# Reading a minibinder's interface with molybdopterin synthase

The starting design is a 92-residue minibinder that lays its first and third helices against the molybdopterin synthase catalytic subunit from Pseudomonadota. All structures and binding outcomes described here are predicted by computation, and none has been measured.

Target sequence: MNQTRIRVGEASFSVAEAHQWLSENDADGAIVTFTGKVRNHNAGDSVATLTLEHYPSMTEKVLASIADEARGRWELQRIVIIHRVGSLVAGEQIVFVGVSSAHRNSAFAAAEYIMDILKTKAPFWKRETTPQGDRWLDAKESDQQAAERWSAPH

Starting design: SNYMTKEMRQQLASAKDILMRAQPVLQYHKDNPDLNKVPKSLLAKYKSRTEALAGYVDAFEKKPTNALVDKMVLVTDQLKALVLEMFKIVRQ

In silico complex, binder last:
Amino acid sequence: MNQTRIRVGEASFSVAEAHQWLSENDADGAIVTFTGKVRNHNAGDSVATLTLEHYPSMTEKVLASIADEARGRWELQRIVIIHRVGSLVAGEQIVFVGVSSAHRNSAFAAAEYIMDILKTKAPFWKRETTPQGDRWLDAKESDQQAAERWSAPH
Amino acid sequence: SNYMTKEMRQQLASAKDILMRAQPVLQYHKDNPDLNKVPKSLLAKYKSRTEALAGYVDAFEKKPTNALVDKMVLVTDQLKALVLEMFKIVRQ
């Protein structure tokens, strides 16, 4: 019944394959997916590379814990979380979250919860590399606020 | 509550983010003492700086001052450097 797939790595991923796996259970009435992409931070500075650092093994455990917490809040069938690490450029896919459920509202809420919590609690450290050097990117206040709305039980 | 500028709010948010991201790292090493290759002295320094930052954040939320902003910026930068060193070790 419960099937959770977590993948963290440098390799790109297929949205179609991930969605197909979410669709294999005919008891589900809803699938909700989110794909995140690296945005162009500066229209005039198209050569910057975004690098994500992480602790191998630890990152997967944190993502699995987020999925487990989502299952504690909503009735969910399949959950997939795929996150890329390493060097990425604008336009590349970076994250995929997919959930399936018998219930549309649960699927929507869980996908949003997972993404909001992932952006603040997943142990990714971002740095930007330009011809001028490396600098670490700080989290946005809006990301922290989005995560904080889930502090109470749902 | 005390007045905060936009810049103060941004620095507080940055400090809180660094604290949030440090927690899983510290918990992982606590749970896996035999599996990590990070020197104990480096980990102790990372933990000590994380605790210092938490204290500055708590003090700043009670009474924002420019002195506390300066302390939060400094320790945040130290934590960023320490964790990059730790990532390099763990990657090997």

Helix 1 runs across the site. Its Asp17 rests on the target's Ala139, while its Arg21 hydrogen-bonds to the backbone of target residues Lys119, Ala122 and Phe124 and lies against Trp125. Farther along, the binder's Val25, Tyr28 and His29 gather around the target's Tyr55.

Helix 3 covers the neighbouring surface. Its Val83, Leu84, Phe87 and Val90 form a hydrophobic stripe facing the target's Tyr55, Trp125 and Trp136. Salt bridges flank this stripe, joining binder Lys80 to target Asp138 and binder Arg91 to target Glu53.

Each design below is made from the best one so far, called the current lead, and is compared with it.

## Helix 1 and the target's loops

The predicted verdict on S14N is an improvement. The binder's Ser14 has no steady partner on the target. Asn14 reaches farther, lying against the target's Asp138 and hydrogen-bonding both to it and to the backbone of Ala139. An amide can donate and accept hydrogen bonds, which plausibly suits this polar loop.

Nearby, the binder's Gln10 engages the same target residues, and the backbone of its Ala13 bonds to the target's Gln144. These gains appear to outweigh the loss of the binder's Lys80 salt bridge and of its Ile18 contact with target Trp125. S14N is carried forward.

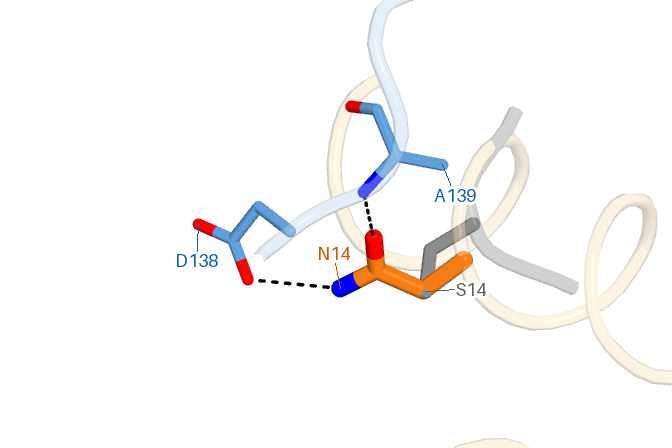
S14N beside the target's Asp138 and Ala139, with the old side chain in gray, the new one in orange and target residues in blue. Here and below, any dashes link polar atoms that lie close in one sampled model; only those that persist from model to model count as bonds in the text.

In the case of R21W, predicted binding suffers badly. The binder's Arg21 lays its flexible chain on the target's Trp125 and offers hydrogen bonds to the adjoining backbone. Trp21 cannot be placed with confidence, so there are no new contacts to interpret. A reasonable inference is that a bulky, rigid ring cannot stand in for a slender, positively charged donor. The current lead keeps arginine.

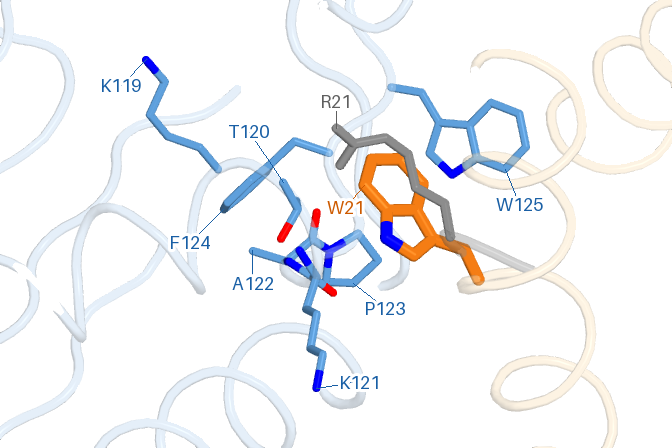
R21W and the target stretch from Lys119 to Trp125.

## Helix 3 and the aromatic surface

If F87I is tested, it is expected to come out ahead of the current lead. There, the binder's Phe87 touches the target's Glu53, His54 and Tyr55. Ile87 keeps His54 and Tyr55 and exchanges Glu53 for Trp125. Both side chains are hydrophobic, so the difference is probably one of shape, with the compact, branched isoleucine settling more easily between the target's rings. This design becomes the current lead.

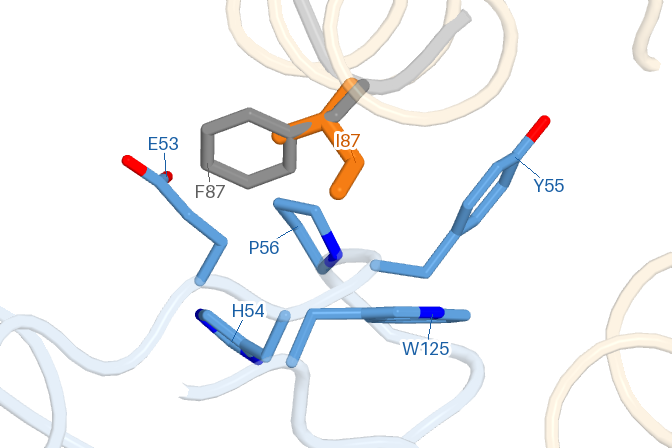
F87I among the target's Glu53, His54, Tyr55 and Trp125.

Against the current lead, the pair V83E and V90L is predicted to lose heavily on binding. Like the valine before it, the binder's Glu83 contacts the target's Trp125, and it adds a hydrogen bond to that residue. Binder Leu90 keeps target Tyr55 and extends to Pro56, while binder Met20 gains target Thr120.

Added contacts therefore do not guarantee a better design. Stripping water from a carboxylate may cost more than a hydrogen bond repays, though the larger leucine could also be responsible. Neither swap is kept.

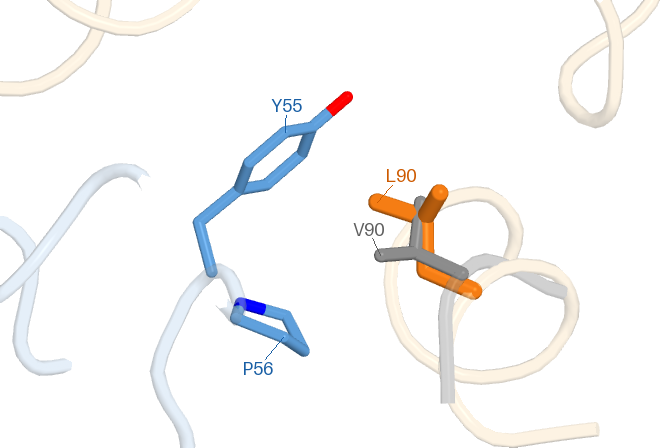
V90L next to the target's Tyr55 and Pro56.

With K80R, the modelled association with the target seems to improve. Lysine and arginine at binder position 80 both lie against the target's Trp136, so the contacts alone do not explain the gain. Arginine's flat, charged tip often stacks well on an indole ring, which is one possible reason. Arg80 joins Asn14 and Ile87 in the current lead.

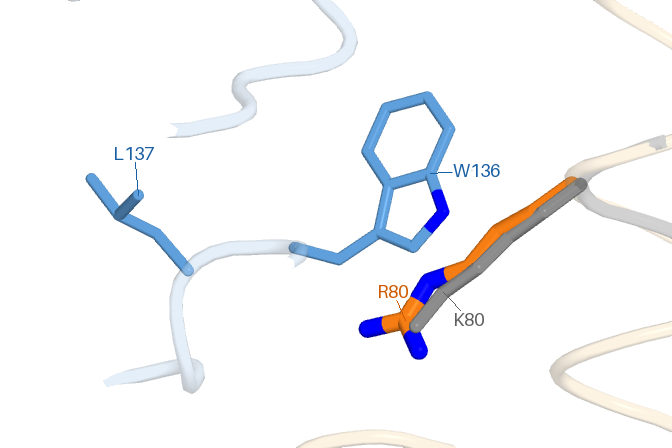
K80R beside the target's Trp136 and Leu137.

## Along the contact face of helix 1

After A13L and R21K together, the binder is predicted to hold the target more tightly than the current lead does. Where the binder's Ala13 offers a backbone hydrogen bond to target Gln144, Leu13 spreads its side chain over the target's Ala139, Lys140 and Glu141. Binder Lys21 gives up arginine's bonds to target Lys119 and Ala122, keeps the bond to the Phe124 backbone, and lies along Pro123, Phe124 and Trp125.

Elsewhere, the binder's Pro24, Tyr28 and Val83 pick up the target's Met58, Ser57 and Tyr55, respectively. Broader packing may explain the result, but neither swap can be credited alone. Both are carried forward.

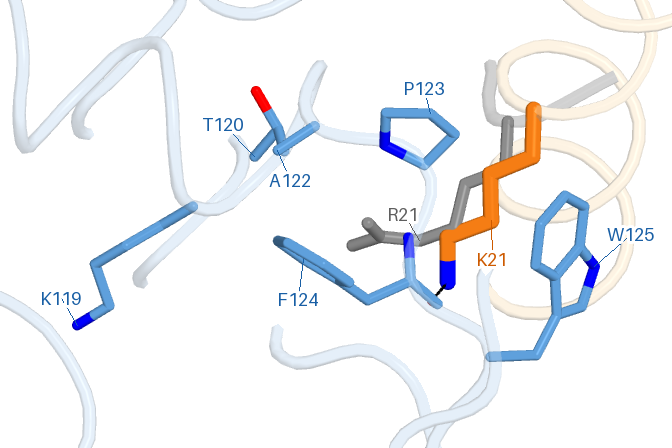
R21K with the target's Lys119, Ala122, Pro123, Phe124 and Trp125.

In summary, Y28S is a neutral change in predicted binding. The binder's Tyr28 spans the target's Tyr55, Ser57 and Met58, whereas Ser28 reaches only Met58. Binder Met20 also loses target Thr120, and binder Val83 loses target Tyr55. The contacts do not show why these losses cost so little, but the ring at position 28 appears dispensable. With no gain, the current lead retains tyrosine.

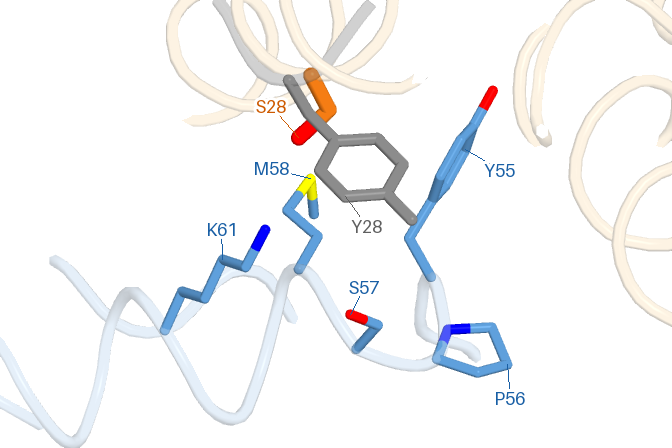
Y28S near the target's Tyr55, Ser57 and Met58.

## Around the target's tryptophans and Met58

As for R80N with L84M, computed binding is essentially unaffected. The binder's Asn80 still touches the target's Trp136. Its Met84 keeps leucine's contact with target Glu53 and also reaches Trp125 and Trp136, as a long, flexible side chain can. That extra packing might offset the loss of arginine, or each swap might matter little. The current lead is unchanged.

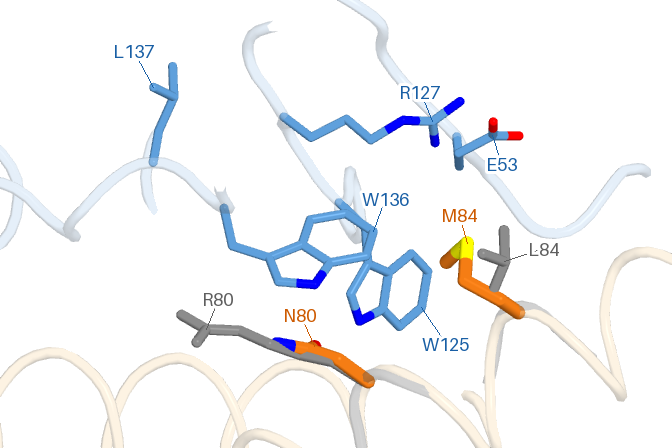
R80N and L84M with the target's Glu53, Trp125 and Trp136.

If P24G and V25R are tested together, the prediction is that they fall far behind the current lead. The binder's Pro24 rests on the target's Met58, which Gly24 hardly reaches. Binder Arg25 keeps valine's target partners, Tyr55, Met58 and Trp125, but brings bulk and charge into a largely nonpolar cluster. Binder Tyr28 also parts from target Ser57, and binder Ile87 from target His54.

Arginine may crowd the interface, and glycine may loosen the helix. The paired swaps leave those effects unresolved, and both are dropped.

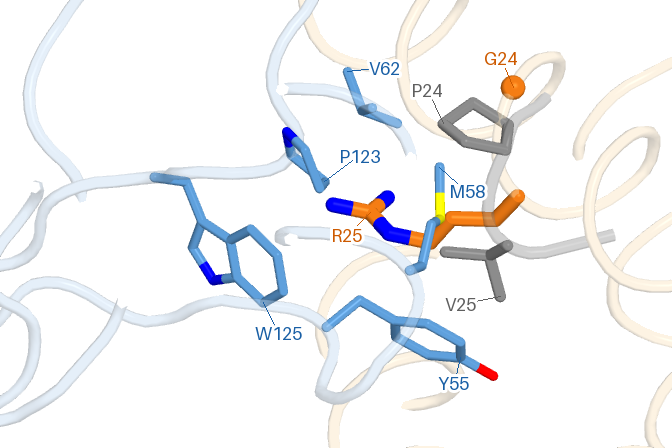
P24G and V25R facing the target's Tyr55, Met58, Pro123 and Trp125.

## Where helix 1 meets the target's helices

Against the current lead, M20R likely ties on predicted binding. The binder's Arg20 preserves methionine's contact with target Thr120 and adds hydrogen bonds to that residue's backbone and to target Gln144. Meanwhile, binder Pro24 slips off target Met58. The new bonds may simply replace ones that these groups would make with water, leaving little net benefit. Met20 stays.

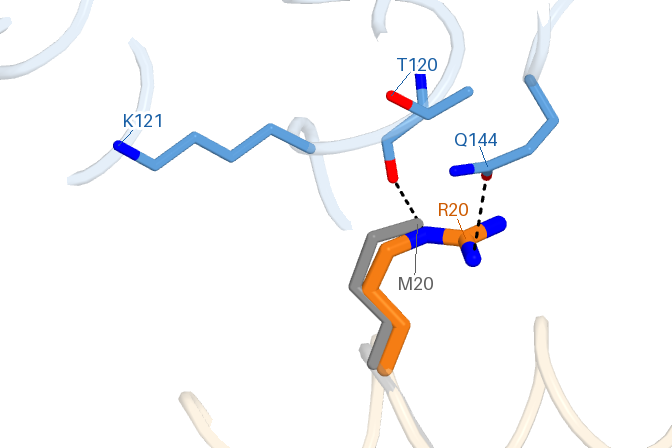
M20R with the target's Thr120, Lys121 and Gln144.

With P24V and Y28T, the modelled association seems to deteriorate. In place of proline's contact with target Met58, the binder's Val24 only grazes Met58, Val62 and Lys121. Binder Thr28 retains target Met58 but loses Tyr55 and Ser57. New contacts from binder Asn32 to target Lys61 and from binder Val90 to target Pro56 do not make up the difference.

Serine at position 28 loses the same partners without penalty, so the missing ring is an incomplete explanation. Valine and threonine both branch close to the backbone, and either may sit awkwardly in this stretch of helix. Neither is adopted.

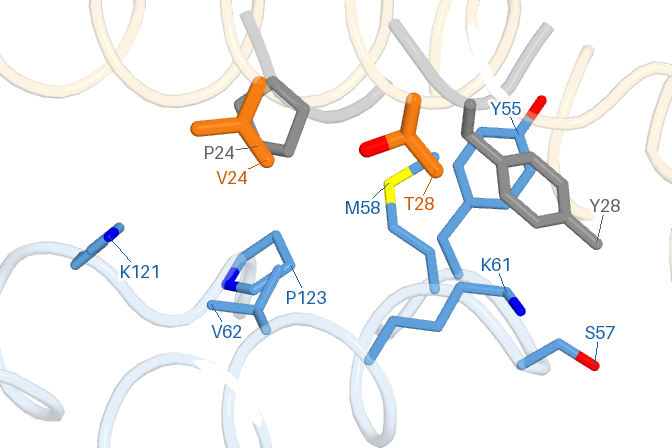
P24V and Y28T near the target's Tyr55, Ser57, Met58, Val62 and Lys121.

## Helix 3 between the target's Tyr55 and Trp125

After I87F, the binder is expected to hold the target more loosely than the current lead does. By now the binder's Ile87 contacts the target's Glu53, His54, Tyr55 and Trp125, and restoring phenylalanine leaves only His54 and Tyr55. This agrees with the earlier comparison in a different background and supports the inference that fit matters more than size here. Ile87 remains.

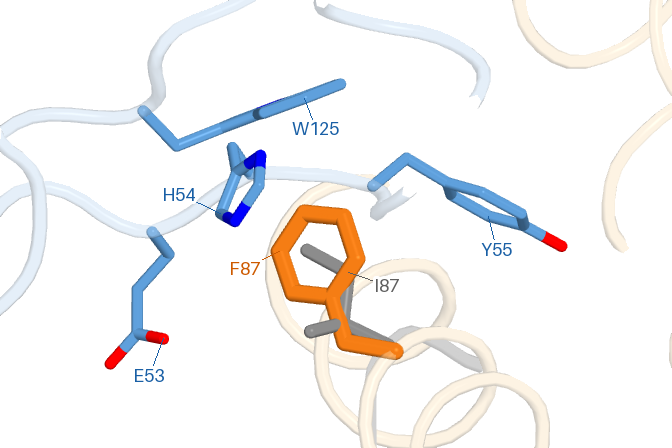
I87F with the target's Glu53, His54, Tyr55 and Trp125.

The predicted verdict on V83R is a large setback. The binder's Val83 touches both Tyr55 and Trp125 of the target, while Arg83 keeps only Trp125. Binder Val25 also loses target Trp125, and binder Ile87 loses target His54, although the binder's Lys21 and Val90 gain the target's Thr120 and Pro56, respectively.

A long, charged side chain probably disturbs the packing around the aromatic rings. That reading also fits the earlier design containing V83E, though it does not isolate glutamate's effect. The swap is discarded.

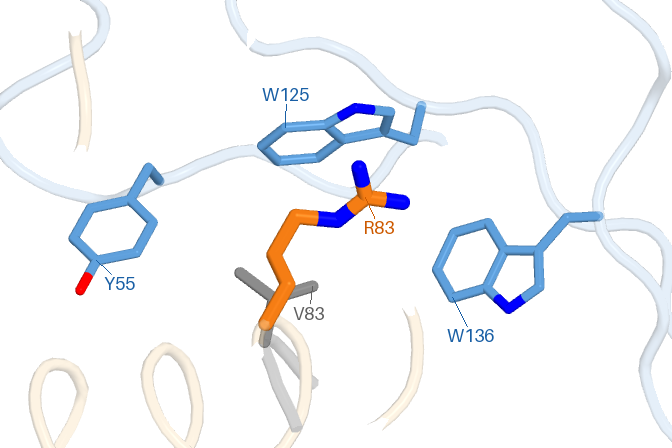
V83R among the target's Tyr55, Trp125 and Trp136.

When it comes to V83A, predicted binding is about the same. The binder's Ala83 loses valine's contact with target Tyr55 but still meets Trp125, with no other contacts changing. Position 83 thus seems to tolerate a smaller nonpolar group far more readily than a larger charged one. The current lead keeps valine.

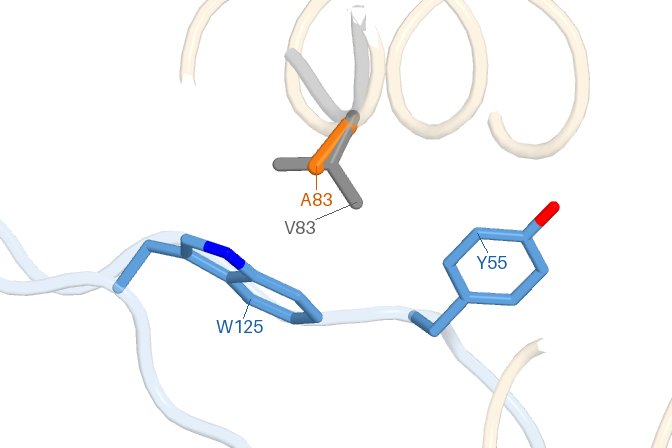
V83A beside the target's Tyr55 and Trp125.

## The flanks of helix 1

If Y28K is tested, it is expected to land far behind the current lead. The binder's Lys28 gives up tyrosine's contacts with target Tyr55, Ser57 and Met58 and finds no lasting replacement. Binder His29 loses both its hydrogen bond and its packing with target Tyr55, and binder Val25 loses target Trp125. New hydrogen bonds run from the backbone of binder Asp31 to target Lys61 and from binder Asp34 to target Ser57.

Since serine is tolerated here, the damage probably comes from what lysine introduces. Its positive charge near the target's Lys61 may shift this end of the helix away from Tyr55. Tyr28 is retained.

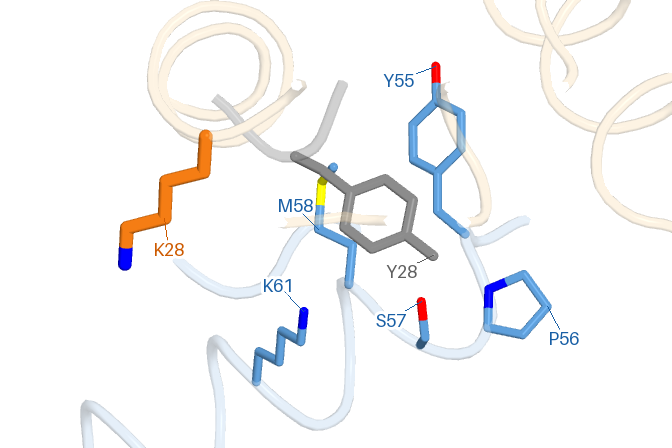
Y28K near the target's Tyr55, Ser57, Met58 and Lys61.

Against the current lead, M4T with I18E is computed to be a likely tie. Binder position 4 lies in a loop and makes no consistent target contact as either residue. The binder's Ile18 only brushes the target's Trp125, whereas Glu18 hydrogen-bonds to it. Binder Pro24 moves from target Met58 to Pro123, and binder Met20 loses target Thr120. These gains and losses may roughly cancel, and neither swap is carried forward.

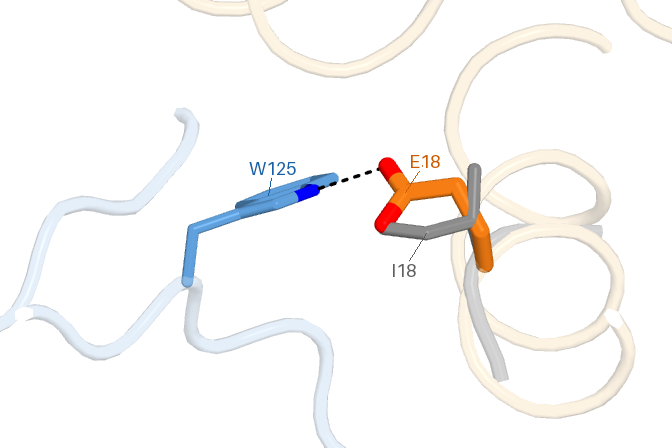
I18E beside the target's Trp125.

## The interface as a whole

The best design of the series carries A13L, S14N, R21K, K80R and F87I. It is predicted to bind far better than the starting design, and its interface is modelled with confidence.

Final design: SNYMTKEMRQQLLNAKDILMKAQPVLQYHKDNPDLNKVPKSLLAKYKSRTEALAGYVDAFEKKPTNALVDKMVLVTDQLRALVLEMIKIVRQ

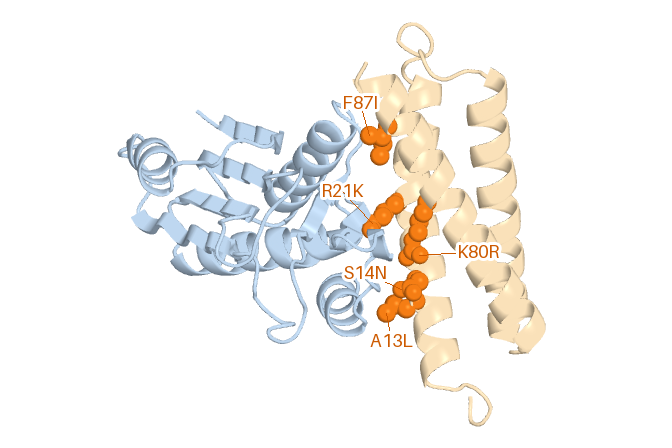
The whole final complex, with the target in pale blue, the binder in pale orange and the side chains that differ from the start as orange spheres.

The predictions favor a binder that covers the target's Tyr55 and Trp125 with compact nonpolar side chains: valine at 25 and 90, valine or alanine at 83, and isoleucine in preference to phenylalanine at 87. Binder His29 borders this patch with a hydrogen bond to Tyr55. Position 21 suits a slender, positively charged donor that can reach the backbone of target Phe124, and the favored design pairs lysine there with leucine at 13. Toward the edge, the predictions prefer asparagine at 14 for the target's Asp138 and Ala139, and arginine over lysine at 80 against its Trp136.

There is some freedom at binder position 20, which accepts methionine or arginine, and at 28, which accepts tyrosine or serine. The clearest things to avoid are tryptophan at 21, arginine at 83 and lysine at 28. The combinations V83E with V90L, P24G with V25R, and P24V with Y28T are also disfavored. Overall, the predictions favor keeping charge out of the nonpolar centre and placing polar groups where they can meet the target's loops.